A nanobody against the ribonuclease P protein component

The target is the ribonuclease P protein component from Gammaproteobacteria: MTASNPSQALLRRTAGFPRLKRLTKAKDFGRVFANPTRSSDRYFTALSHPNTGNTARLGLTVSRRIARNAVDRNRLKRLVREVFRCQQDLPLLDFVVLANKAAPAAENRVLRDSLQRHFDILVARMD

Starting nanobody, numbered sequentially like the target: EVQLVESGGGLVQAGGSLRLSCVASGIDFEDSIMAWYRQPPGNERDWVATIHLDLKFYADSVKGRFTVSRDNAKNTLYLQMNSLEPEDTATYYCWDLNHEIWGQGTLVTVSS

A model of the two together, with the target as the first chain:
Amino acid sequence: MTASNPSQALLRRTAGFPRLKRLTKAKDFGRVFANPTRSSDRYFTALSHPNTGNTARLGLTVSRRIARNAVDRNRLKRLVREVFRCQQDLPLLDFVVLANKAAPAAENRVLRDSLQRHFDILVARMD
Amino acid sequence: EVQLVESGGGLVQAGGSLRLSCVASGIDFEDSIMAWYRQPPGNERDWVATIHLDLKFYADSVKGRFTVSRDNAKNTLYLQMNSLEPEDTATYYCWDLNHEIWGQGTLVTVSS
């Protein structure tokens, strides 16, 4: 039900990352993978696919090969969730975000800009 | 130039196992999002499994029976198929999501 760092999220924004906005079921991931709209750069690959629910959802996993330490993986996850939470009026899309090898070494500002660009592109391509 | 070549298909009795291979060339294989799809006779292509680095995702119909894996040194994607059933009969395709390219496919026939 809760985001990984709820107190930090509350200090910056009131929008949460509740369990209803999480993409967790294999069939939902499969639906996105089978026919995605995609946006990719050296930091992230972002995929989207329409859903029939009532909110946008985010599926997120960071490979141990991208970041060996849990702290580093949690940093990347937190950044993705933060950017997702701050999107306004997202369409009914399921999003999957995968980190690429350049992401762990990049500064937070660079990663946030990359993610924002991906969400903008995926929303624009819905039309 | 990008090429994907599947192999390992064949005829197998129900309950048996097969391992499919897909050799990739012309891509940065380690960073690729790779997938297996299958097309049963007279039907559309269905998603089977996807792998990105060590992250693995499976269709519900194959979960627990099929395992996707990769060997980056050999630029090879694998699909280990166990406990095969006649409904698994299909042409299996390798897919590189980043380049939107398919292999030629390898036929798997599961007899009862």

All structures and effects on binding described here are computed predictions, not measurements.

1. F57R/L97W scores far below the starting design. Originally, F57 in CDR2 rests against the target's helical F29 and F33, and L97 in CDR3 against its P36 and L47. The mutant cannot be placed reliably, so we can only infer the trouble: a charge facing aromatic rings, an oversized indole, or both.

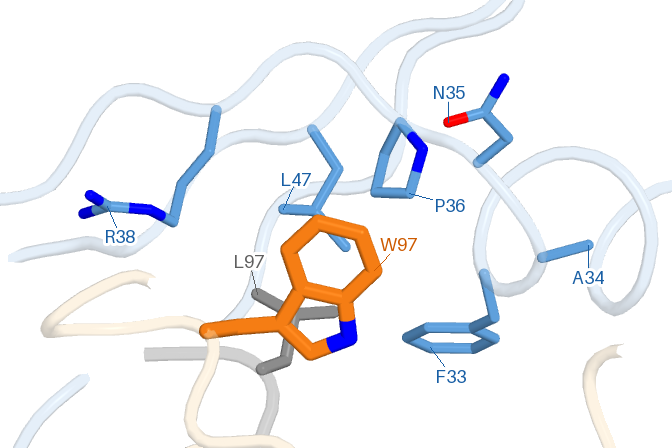
L97W near target P36, R38 and L47, with the old side chain gray, the new one orange and target residues blue. The close-ups each come from a single predicted structure, whose polar contacts are dashed; the discussion ignores those that don't recur across predictions.

2. L55K/F57L/N98D is predicted to destabilize the complex severely, again leaving the pose uncertain. In the starting design, L55 lies along target T61, V62 and S63, and the N98 backbone hydrogen-bonds to target R38. Charging those positions while removing the ring at 57 disturbs too much to single out a cause.

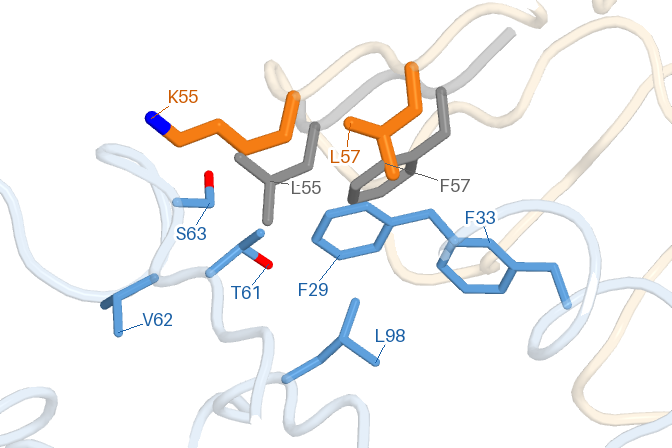
L55K and F57L beside target F29, F33, T61 and S63.

3. With L53Y/Y58S the modelled interaction gets much stronger, and this becomes the current lead. In CDR2, L53 touched the target's loop residues S63 and I66; tyrosine keeps both, adds R65 and hydrogen-bonds to the backbone of K101. Binder E30 loses its salt bridge to that lysine. Position 58 only grazes target A26 before and after, so the tyrosine's longer reach is the likelier explanation.

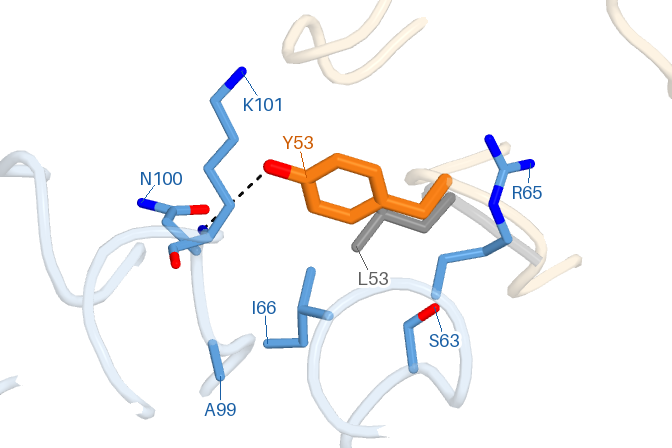
L53Y among target S63, R65, I66 and K101.

4. Y53I/D54N/F57W scores below the current lead. Isoleucine keeps the contacts with target S63, R65 and I66 but cannot make the hydrogen bond to K101, although binder E30 regains its salt bridge there. N54 still bonds to target S63, now without a negative charge beside R65. W57 extends to target L98, and any benefit from that may be masked by the other substitutions.

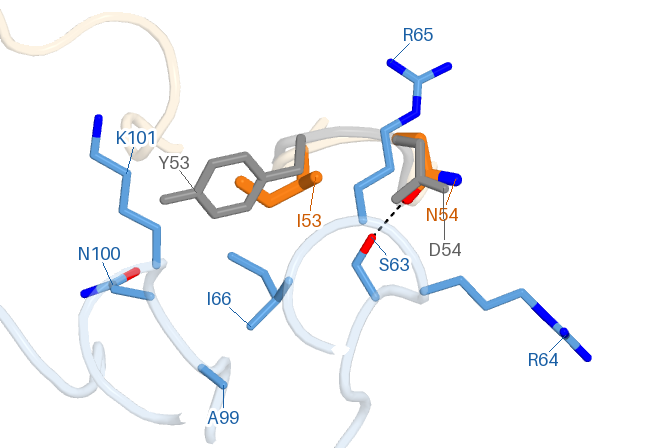
Y53I and D54N near target S63, R65, I66 and K101.

5. The modelled interaction gets much weaker with E30D/H52V/Y53Q. V52 still touches target L98 but lacks the histidine's hydrogen bond to target N100. Q53 gives up R65 and I66 and bonds to the A99 backbone instead of K101. In CDR1, D30 gains a backbone hydrogen bond to target R65, yet framework Y37 and W47 both lose contacts with target F33, suggesting that the fit loosens well beyond the substituted sites.

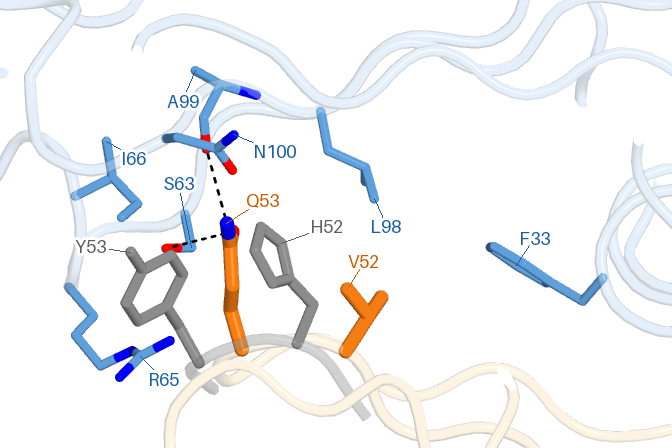
Y53Q and H52V with target S63, R65, I66, L98, A99 and N100.

6. D54N/F57L falls far below the current lead in score. N54 stays against target R65 but loses the hydrogen bond to S63. L57 still reaches target F29 and F33, though a smaller aliphatic group probably covers those rings less well than phenylalanine does.

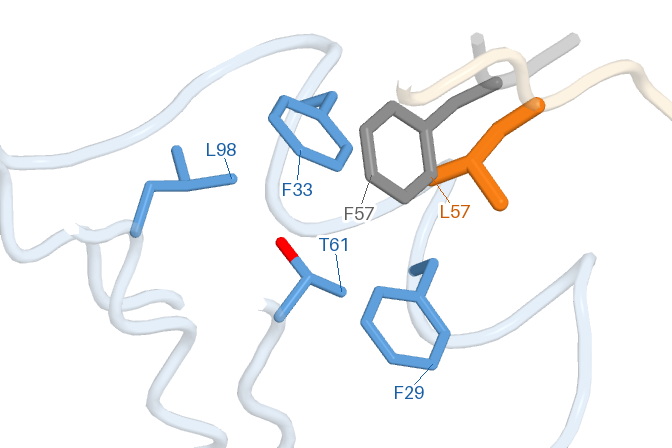
F57L facing target F29 and F33.

7. T50L/N98W is predicted to destabilize the complex. L50 touches target F33 just as threonine did, and W98 merely brushes target S40 as well as R38, which the asparagine already skimmed. Binder D60 picks up target K27. The added bulk appears to gain little, but the contacts do not explain the decline.

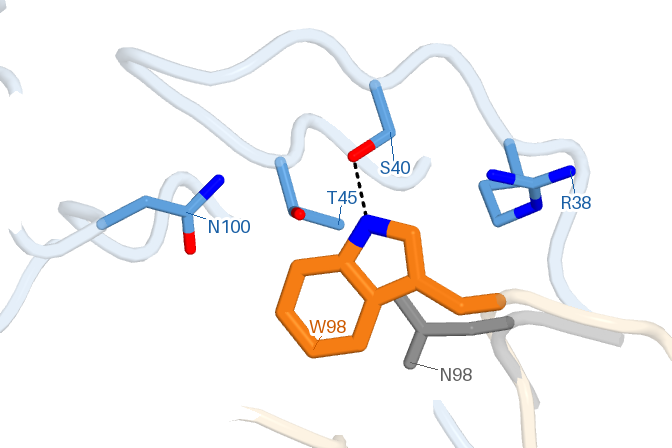
N98W near target R38, S40 and T45.

8. For H52F/D54N, the modelled interaction gets weaker. Phenylalanine preserves the contact with target L98 but has no polar group to offer target N100. N54 holds its bond to target S63 while losing touch with R65. Every mutant carrying D54N has now scored lower, consistent with a preference for an acid beside that arginine, though the substitution has never appeared alone.

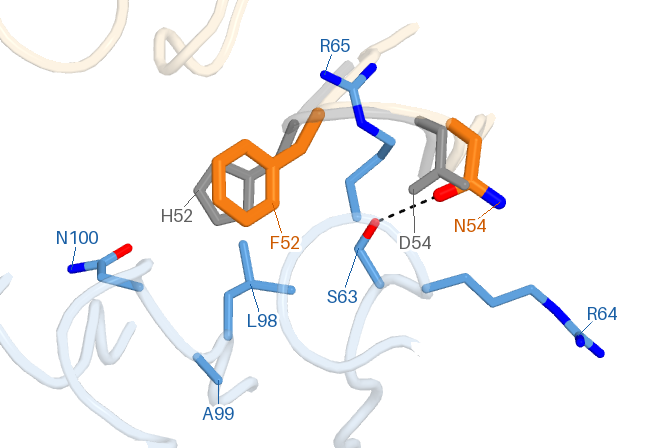
D54N and H52F near target S63, R65, L98 and N100.

9. Y53N/F57Y is predicted to destabilize the complex considerably. The short asparagine retains target S63 and R65 but reaches neither I66 nor the K101 backbone. Y57 keeps target F29 and F33 and adds T61. The visible losses are at 53, although a cost for placing a hydroxyl in the hydrophobic patch cannot be excluded.

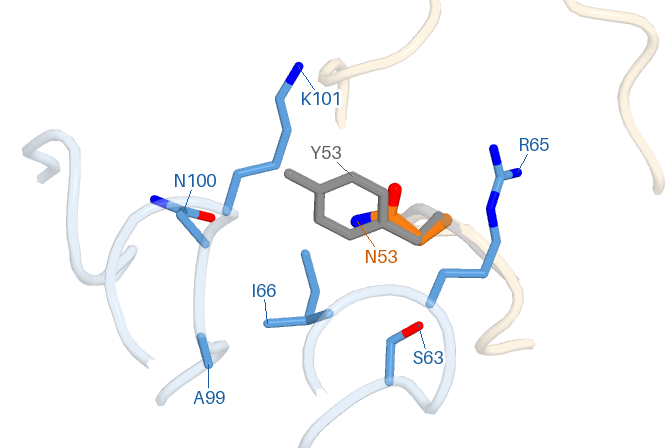
Y53N with target S63, R65, I66 and K101.

10. Y53V/L55I also scores below the current lead. I55 meets target T61 and S63 as leucine did, and V53 still touches S63, R65 and I66. What disappears is the hold on target K101: both the tyrosine's hydrogen bond and a salt bridge from binder D31. Nonpolar contact with the loop seems an incomplete replacement for tyrosine.

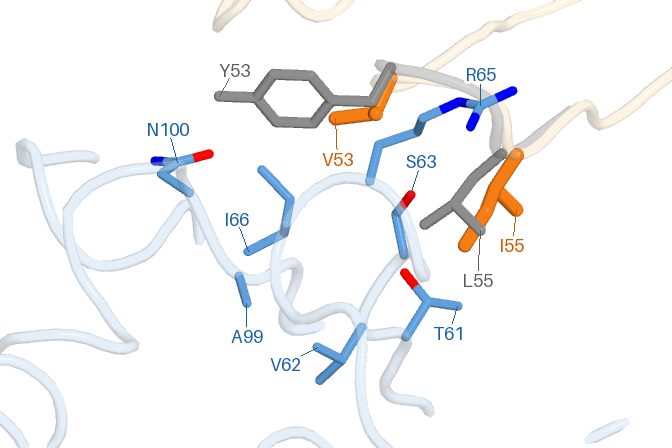
Y53V and L55I along target T61, S63, R65 and I66.

11. H52R/Y53L weakens the modelled interaction. R52 hydrogen-bonds to target N100 and the A99 backbone but leaves L98, and it brings positive charge toward a basic region. Restoring leucine at 53 again removes the bond to target K101, while binder I33 loses target T45. That reversion could account for the decline, so arginine's own effect is unclear.

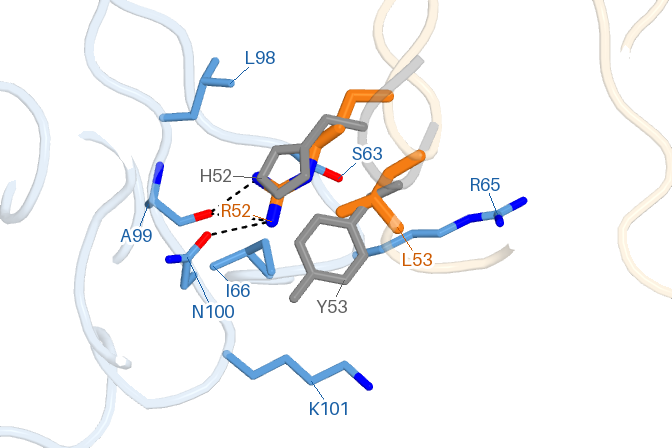
Y53L and H52R near target S63, I66, L98, A99, N100 and K101.

12. H52Y/K56I scores about level with the current lead and is not kept. Like histidine, Y52 both touches target L98 and hydrogen-bonds to target N100, which may be why it is tolerated. It adds a bond to the A99 backbone, while binder D54 loses contact with target R65. Neither residue at 56 engages the target consistently.

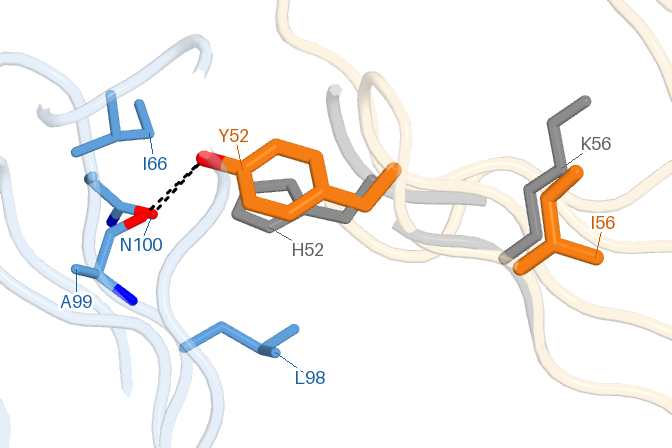
H52Y and K56I, with target L98, A99 and N100.

13. I33V/F57W/E100N is predicted to stabilize the complex and becomes the current lead. W57 spans target F29, F33 and L98, this time with Y53 and D54 intact. V33 in CDR1 touches target L98, where isoleucine touched T45. Binder N100 replaces the glutamate's salt bridge to target R38 with a simple contact, and nearby W95 gains R38 while N98 hydrogen-bonds to target S40 and T45. The wider aromatic surface and a resettled CDR3 may both contribute.

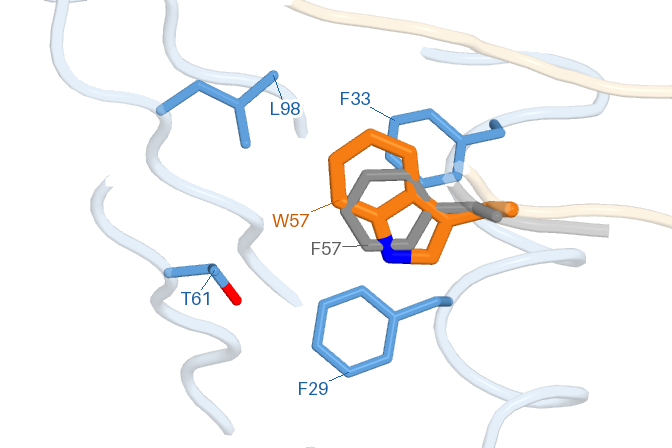
F57W against target F29, F33 and L98.

14. S32L/L97V scores above the current lead and replaces it. V97 retains the backbone hydrogen bond to target R38 but sheds leucine's packing against R38 and L47. Position 32 stays essentially off the interface, yet its neighbors engage further: D31 touches target N100 and bonds to the K101 backbone, and V33 gains target T45. Y53 loses its own bond to K101, and W95 leaves R38. The gain may be indirect, through a shift in how CDR1 sits.

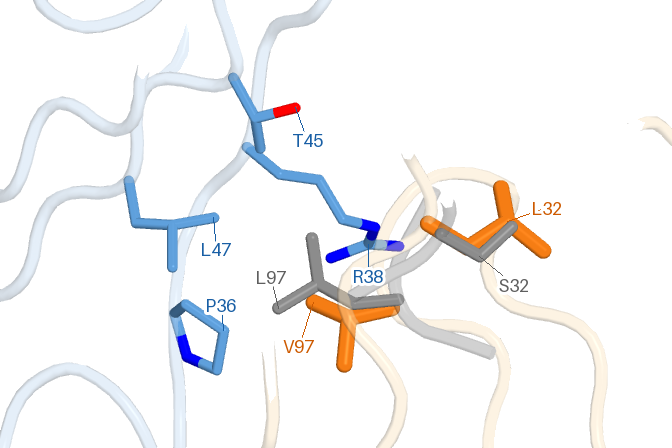
L97V and S32L, with target P36, R38, T45 and L47.

15. With D31L/T50F the modelled interaction gets far weaker. Aspartate lay against target N100 and K101 and bonded to the latter's backbone; leucine hardly reaches either and removes an acid from beside the lysine. F50 still meets target F33, but binder W47 loses target A34, perhaps through crowding. Y53 recovers its bond to K101 and V97 touches R38, evidently without compensating.

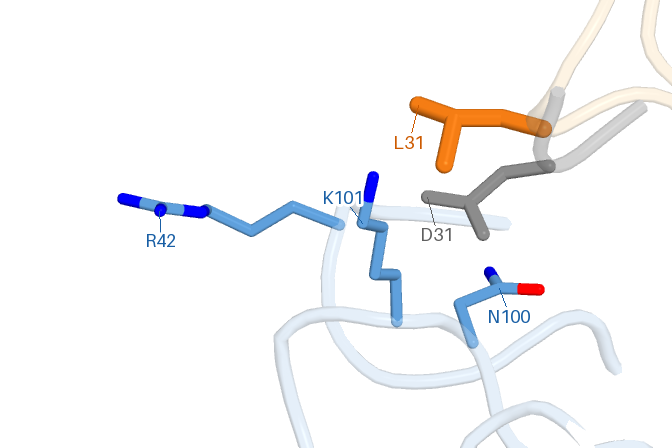
D31L beside target N100 and K101.

16. E30Y/H52N/N100R scores far below the current lead. Y30 touches target K101 where glutamate formed a salt bridge, and binder D31 loses its bond to that residue's backbone. N52 keeps target L98 but no longer bonds to target N100. In CDR3, R100 hydrogen-bonds to target N35 and the P36 backbone, while placing its positive charge close to R38. Lost attraction at one end and probable repulsion at the other could both matter.

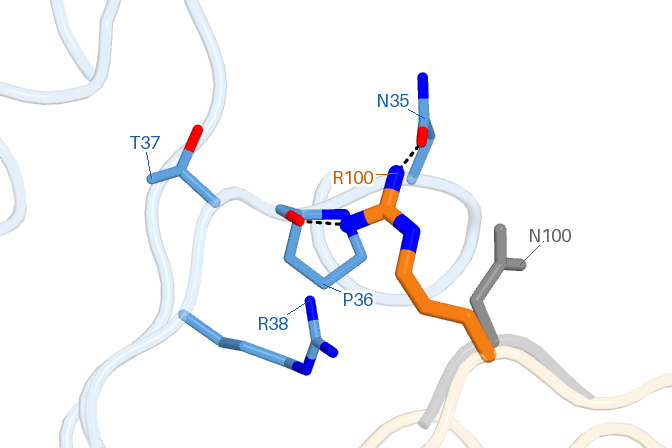
N100R near target N35, P36 and R38, with the old binder superposed on the new pose.

The best design overall is mutant 14, carrying S32L/I33V/L53Y/F57W/Y58S/L97V/E100N. It scores far above the start, and its interface is predicted with confidence.

Final sequence: EVQLVESGGGLVQAGGSLRLSCVASGIDFEDLVMAWYRQPPGNERDWVATIHYDLKWSADSVKGRFTVSRDNAKNTLYLQMNSLEPEDTATYYCWDVNHNIWGQGTLVTVSS

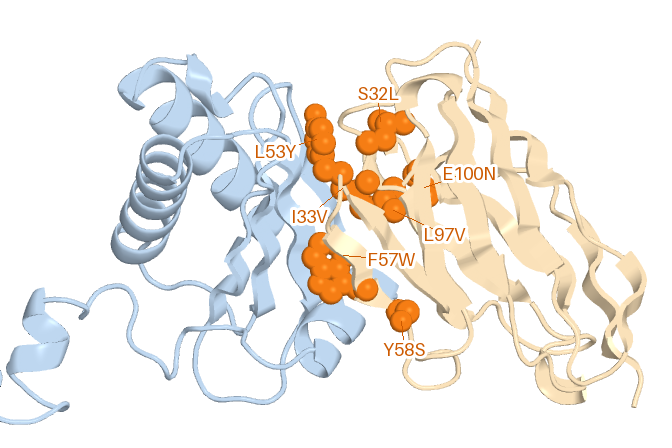
The final complex, with the target pale blue, the binder pale orange and side chains that differ from the start as orange spheres.

Because every mutant combines substitutions, the preferences of individual positions are inferences. The predictions favor aromatic cover over the target's F29, F33 and L98, supplied by binder W57, with framework W47 and Y37 continuing along the helix to A34. Beside them, the small T50 is preferred to leucine or phenylalanine. Along the target's T61–I66 stretch, they favor tyrosine at binder position 53, aspartate at 54 and leucine at 55. Position 52 suits a ring that can also hydrogen-bond, histidine or tyrosine, to serve target L98 and N100 together.

At the edges, the predictions favor the binder's acidic E30 and D31 by target K101, and compact, neutral CDR3 residues V97, N98 and N100 near target R38 and T45, where a salt bridge proves dispensable. They argue against shrinking or charging position 57, replacing Y53 with smaller residues, removing the acids at 30, 31 and 54, adding bulk at 50, 97 or 98, and bringing positive charge toward this basic surface.